# Designing a minibinder for a nucleotidyltransferase-like protein

The target is a nucleotidyltransferase-like protein from Gammaproteobacteria.

Target sequence: MSISKLNLPVNIAGYGFWQKLAGLPFVKAVYLFGSRARGDARPKSDIDLAVNCPEASLKQWQEVLDIVEDADTLLAINVIRYDHLGDSVFRHKIDQSKVVVYESRNA

Starting binder: MRREELRRAFEETKRALKEAIISEDGPPYFRAIKAQLKAMEKEVEDDEDLEDLFDDFIIELEEFVRRLRERRRRRRQ

This is the structural model for those sequences.
Amino acid sequence: MSISKLNLPVNIAGYGFWQKLAGLPFVKAVYLFGSRARGDARPKSDIDLAVNCPEASLKQWQEVLDIVEDADTLLAINVIRYDHLGDSVFRHKIDQSKVVVYESRNA
Amino acid sequence: MRREELRRAFEETKRALKEAIISEDGPPYFRAIKAQLKAMEKEVEDDEDLEDLFDDFIIELEEFVRRLRERRRRRRQ
Repeated sequence: MSISKLNLPVNIAGYGFWQKLAGLPFVKAVYLFGSRARGDARPKSDIDLAVNCPEASLKQWQEVLDIVEDADTLLAINVIRYDHLGDSVFRHKIDQSKVVVYESRNA
Repeated sequence: MRREELRRAFEETKRALKEAIISEDGPPYFRAIKAQLKAMEKEVEDDEDLEDLFDDFIIELEEFVRRLRERRRRRRQ
């Protein structure tokens, strides 16, 4: 499988967990949101992720959590499950600023 | 918290990170260090000078991790 590009701010693009997440067959998209997506992050700012995986089992979601826990960064990574947000205010705020880091053709 | 106290805490954190990587403890060492960094971040949040210094230390620590990650990758080749 060829993942030709990921769309990320340069200072966080080098972490290996991005490719690990994008390599999971049940992950349809990975979004960056929050201050780093808006461009107003500080060096200490968290990395805020939303993962779209509507067909993922609980065990498969645990794989996402494990990848994030093992990430090669000292920054805090906050990961949420995008497909569980429904038509919420929070989901819409994410959609307004989100950066699409990875998206499969069958989202 | 004073600047000197923050610098000492960062040097201790950097030493702990190096020791954890050498011992190959795996994910738990990043978890503990992340928790400590979050606690330190809370302690500086009301002081702009200390927040800026903390940002500088975060940059330094992340670069340290990146270099160690690259050295391990090169040695496998």

All structures and binding outcomes here are predictions from modeled complexes, not measurements.

## Candidate 1: D55R

What is the predicted effect of the binder substitution D55R on binding, relative to the parent (the best design so far)?

Result: Negative, and strongly so. In the parent, D55 on helix 3 lies against target R42, P43 and K44, forming a salt bridge with R42 and a hydrogen bond to the K44 backbone. With arginine, the model finds no reliable binding arrangement, plausibly because a long, positive side chain now faces a positive loop.

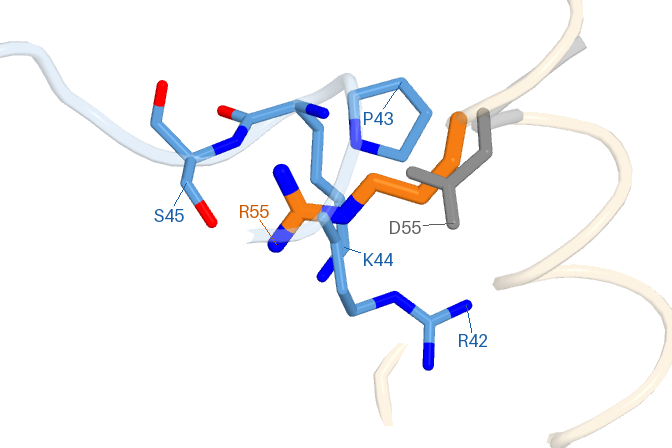
D55R laid onto the parent's pose near target R42, P43 and K44, with the old side chain gray, the new one orange and target residues blue. Throughout, dashed lines are the polar contacts of just the one model drawn; the text follows the consensus of the predictions, so the two can differ.

## Candidate 2: K34R

What does K34R do to predicted binding?

Result: Nothing notable; it holds steady. On helix 2, K34 rests against target L74 and hydrogen-bonds to the backbone of L75. Arginine keeps the L74 contact but bonds to the backbone of target A71 and T73 instead, apparently an even trade. The parent stays.

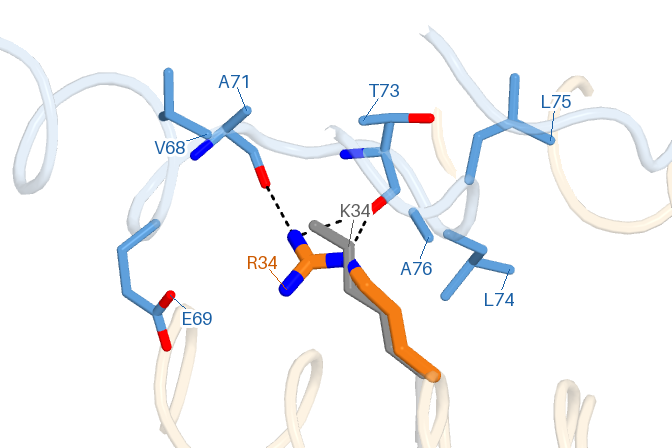
K34R beside target A71, T73, L74 and L75.

## Candidate 3: I58Y

True or false: relative to the parent, I58Y is predicted to favor binding?

Result: False; it is expected to disfavor binding. I58 on helix 3 packs against target K44. Tyrosine keeps that contact, reaches target L74 and L75, and hydrogen-bonds to the L74 backbone. These additions do not explain the loss, though the larger ring may fit awkwardly between the target's loops.

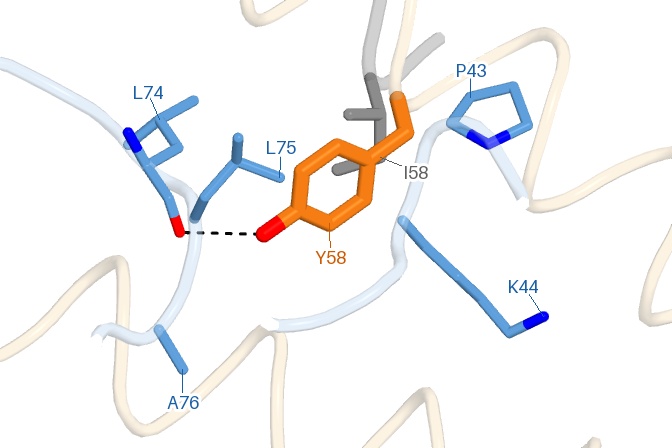
I58Y with target P43, K44, L74 and L75.

## Candidate 4: D52F

Does D52F favor or disfavor binding in the model?

Result: It disfavors binding. D52 on helix 3 forms a salt bridge with target R42, whereas phenylalanine only grazes that residue. The likely cost is a lost charge pair with little packing in return.

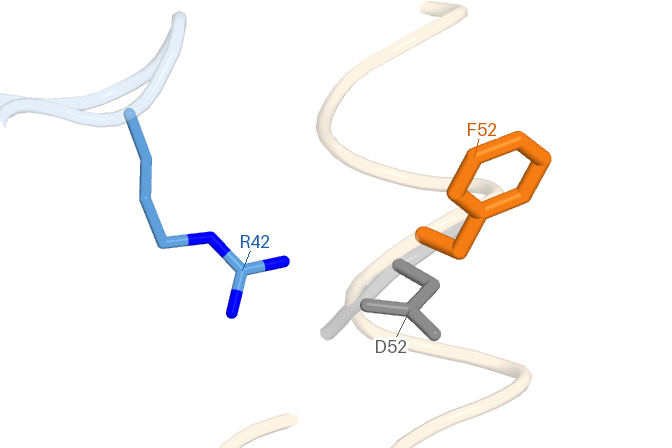
D52F next to target R42.

## Candidate 5: K34R/R69M

How does K34R/R69M affect predicted binding?

Result: Positive. R34 again trades the bond to target L75 for bonds to the backbone of A71 and T73. On helix 3, R69 has a salt bridge, a backbone hydrogen bond and packing with target D72, while methionine makes no lasting target contact.

Since K34R alone is neutral, the gain seems to need R69M, either by itself or in combination. The lost contacts do not explain why. Both substitutions are carried forward.

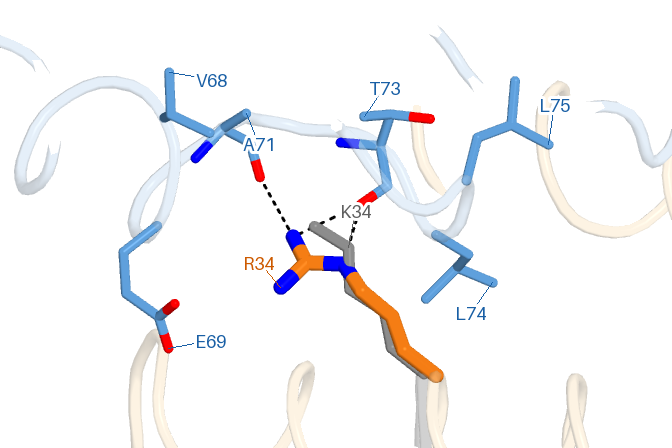
K34R near target A71, T73, L74 and L75.

## Candidate 6: K38R/D55S

What does K38R/D55S do to binding in the model?

Result: It weakens binding sharply. In the parent, K38 on helix 2 pairs with target D46, and D55 forms salt bridges with target R42 and K44. The variant has no dependable modeled pose. Arginine preserves the charge at 38 while serine removes it at 55, making D55S the likelier cause, but neither is tested alone.

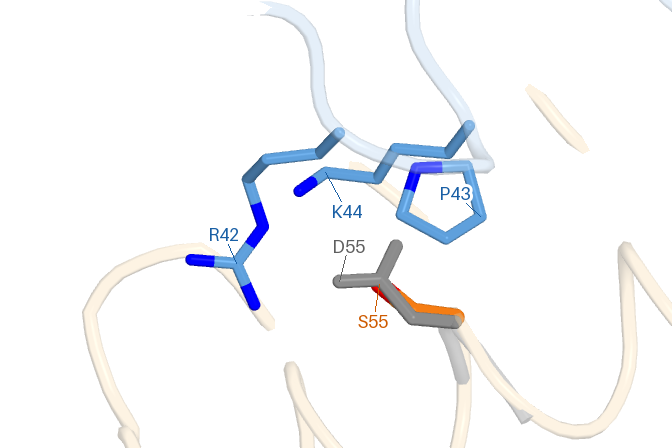
D55S laid onto the parent's pose, with target R42, P43 and K44.

## Candidate 7: F30L/E51Y

True or false: F30L/E51Y is expected to bind better than the parent?

Result: False; predicted binding is far worse. F30 on helix 2 packs against target L74, but the smaller leucine only brushes L74 and A71. On helix 3, E51 gives up its salt bridge with target R42 for tyrosine packing against R42 and K44. Thinner hydrophobic cover, the bulky ring at 51, or both could be responsible.

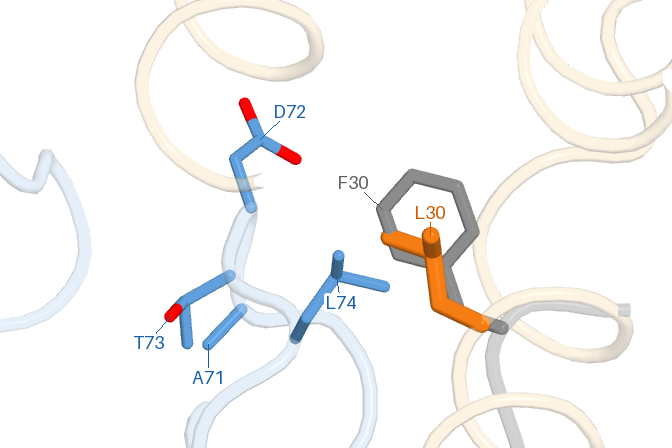
F30L near target A71, D72, T73 and L74.

## Candidate 8: D55Y

Is D55Y predicted to favor or disfavor binding?

Result: It disfavors binding heavily. Tyrosine cannot reproduce the salt bridges from D55 to target R42 and K44, and the model again settles on no convincing pose. Every variant lacking D55 fares this way, suggesting that the loop needs a compact acid here.

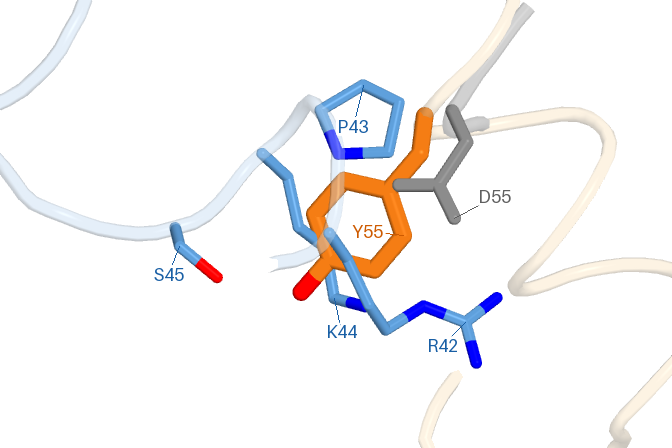
D55Y laid onto the parent's pose beside target R42, P43, K44 and S45.

## Candidate 9: E41L/I59T

What verdict describes the computed effect of E41L/I59T on binding?

Result: Negative. At position 41 on helix 2, leucine packs against target K44 as glutamate does, but removes a negative charge near that lysine. On helix 3, I59 rests on target P43, which the smaller, more polar threonine scarcely reaches. Either change could account for the decline, which comes despite a new salt bridge from binder R31 to target D70.

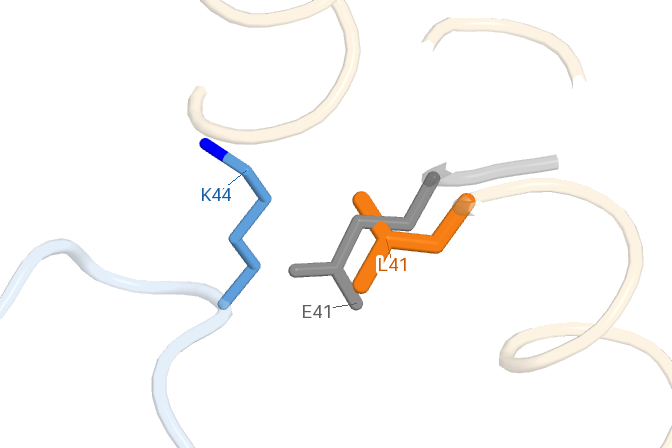
E41L beside target K44.

## Candidate 10: E51N

What is E51N predicted to do to binding?

Result: It strengthens binding. The salt bridge from E51 to target R42 gives way to a hydrogen bond from asparagine to target K44. Elsewhere, binder P27 and I33 lose contact with target D70 and L74, respectively. The contacts offer no clear explanation, but a shorter polar side chain may sit better against this loop. E51N joins the parent.

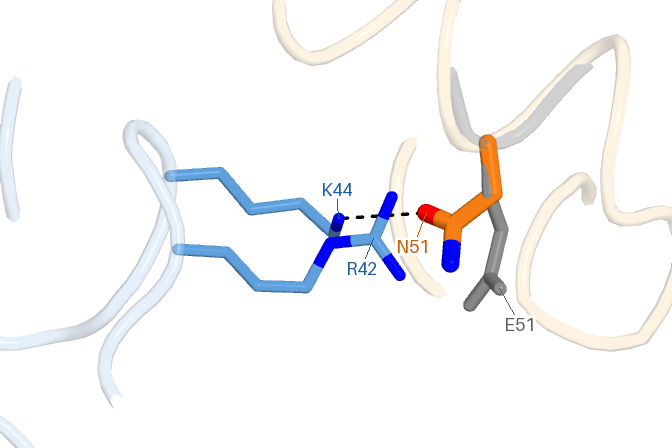
E51N with target R42 and K44.

## Candidate 11: N51D/R66L

True or false: the model favors N51D/R66L over the parent for binding?

Result: False; predicted binding is much poorer. Aspartate replaces the hydrogen bond from N51 to target K44 with salt bridges to R42 and K44. R66 on helix 3 has no persistent target contact, while leucine there packs against target Y15. Both changes look helpful locally, so the contacts do not account for the drop, and this pair cannot show which is at fault.

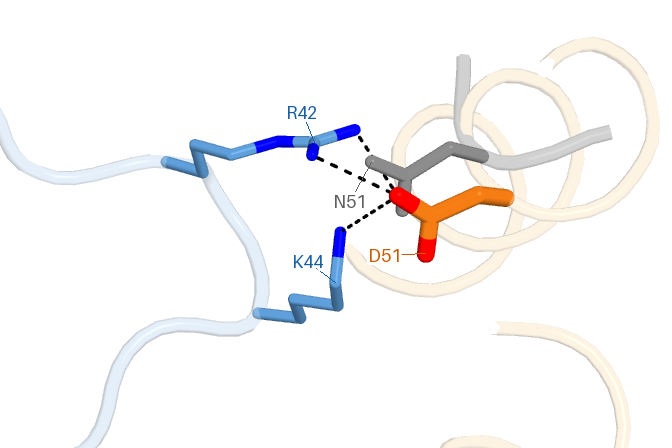
N51D facing target R42 and K44.

## Candidate 12: F30L/L61V

Does F30L/L61V favor or disfavor modeled binding?

Result: It strongly disfavors binding. F30 on helix 2 and L61 on helix 3 both pack against target L74. Valine at 61 keeps its contact, but leucine at 30 again hardly reaches L74 or A71. Shrinking both side chains probably loosens the pocket around L74. Both candidates containing F30L do badly, which casts suspicion on it without isolating it.

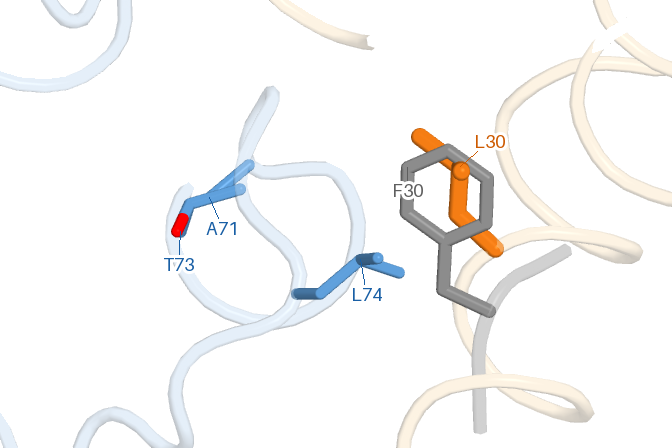
F30L near target A71, T73 and L74.

## Candidate 13: Y29H/N51S

What is the expected effect of Y29H/N51S on binding?

Result: Positive. Position 29, in a binder loop, makes no sustained target contact as either tyrosine or histidine. S51 hydrogen-bonds to both target R42 and K44, where N51 bonds only to K44. Binder F30 also gains packing against target D72, and D55 against target K44. Serine offers the more visible explanation, but an indirect contribution from histidine remains possible. Both substitutions enter the parent.

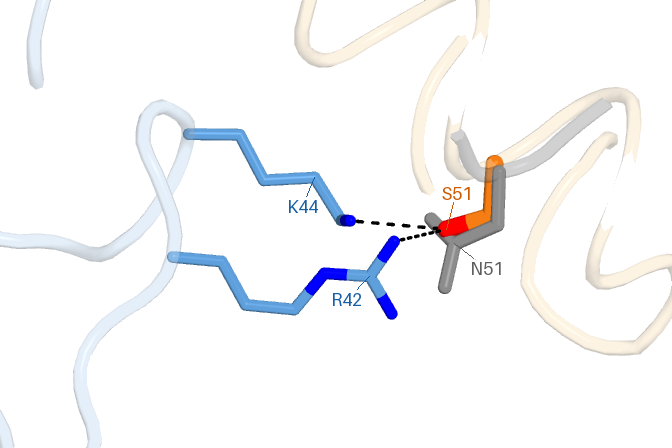
N51S beside target R42 and K44.

## Candidate 14: S51D

What does S51D do to computed binding?

Result: Very little; it stays about level. The hydrogen bonds from S51 to target R42 and K44 become salt bridges, while binder E48 loses its own salt bridge to R42. With several binder acids already nearby, another may simply compete for the same partner. The parent keeps serine.

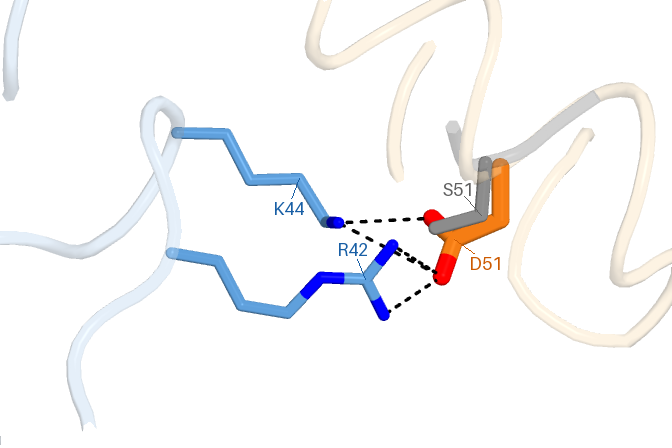
S51D with target R42 and K44.

## Candidate 15: R15A/S51D

True or false: relative to the parent, R15A/S51D would favor binding in the model?

Result: False; predicted binding is essentially unaffected. D51 again pairs with target R42 and K44, and binder E48 again loses R42. Position 15 on helix 1 has no stable target contact as arginine or alanine. The outcome matches S51D alone, so binder R15 appears to matter little. Neither substitution is kept.

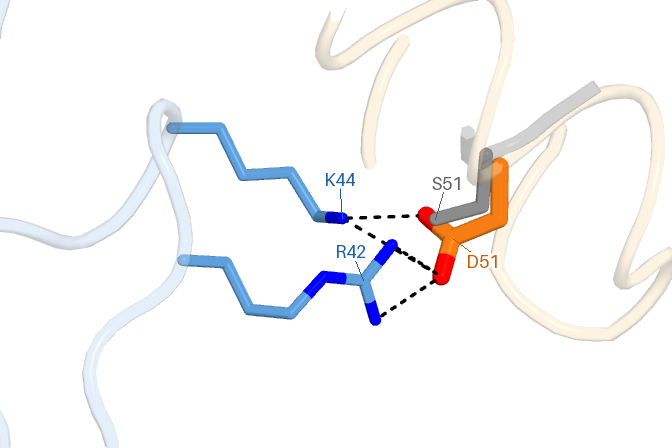
S51D, from the R15A/S51D pair, near target R42 and K44.

## Candidate 16: R66L

Is R66L expected to favor or disfavor binding?

Result: It disfavors binding. Neither arginine nor leucine holds a target contact here, so the contacts give no reason. Replacing a charged residue with an exposed hydrophobic one may affect the binder itself. Because aspartate at 51 is tolerated in candidates 14 and 15, R66L probably contributes to the decline in candidate 11.

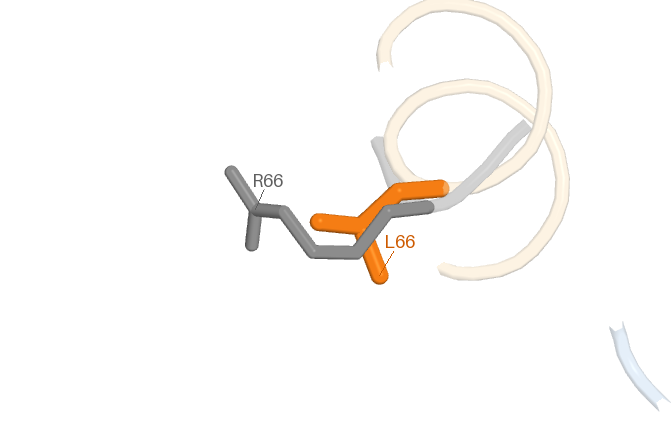
R66L, with no target residue close enough to be drawn.

## The final design

The best design is candidate 13, which carries Y29H/K34R/E51S/R69M relative to the start. Its predicted binding is far better than that of the starting binder, and its interface is modeled with confidence.

Final binder: MRREELRRAFEETKRALKEAIISEDGPPHFRAIRAQLKAMEKEVEDDEDLSDLFDDFIIELEEFVRRLMERRRRRRQ

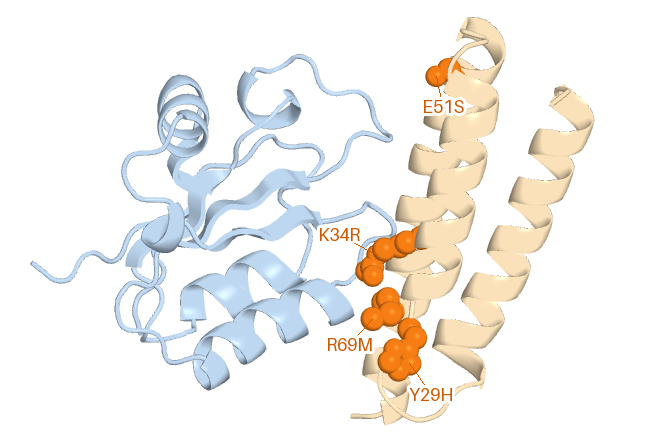
The whole final complex, with the target pale blue, the binder pale orange and the side chains that differ from the start as orange spheres.

## What this target wants from a binder

At the target's positive R42–K44 loop, the predictions favor aspartate at binder position 55 above all, supported by D52 and a short polar side chain at 51, where serine and aspartate do about equally well. Binder F54, I58 and I59 supply packing, E41 lies against target K44, and K38 pairs with target D46.

Around target L74, the favored design keeps a hydrophobic pocket of binder L17, F30, L37, L61 and V65. Binder E62 hydrogen-bonds to target Y15, T73 and the L74 backbone, while R34 bonds to the neighboring backbone. Position 69 needs no salt bridge, as methionine there accompanies a predicted gain.

The predictions argue against replacing binder D55, placing an aromatic ring at 52 or 58, or putting leucine at 66. Shrinking F30 or I59 also looks risky, although that evidence comes only from paired substitutions. Extra contacts alone are a poor guide, since several candidates gain them and still lose predicted binding.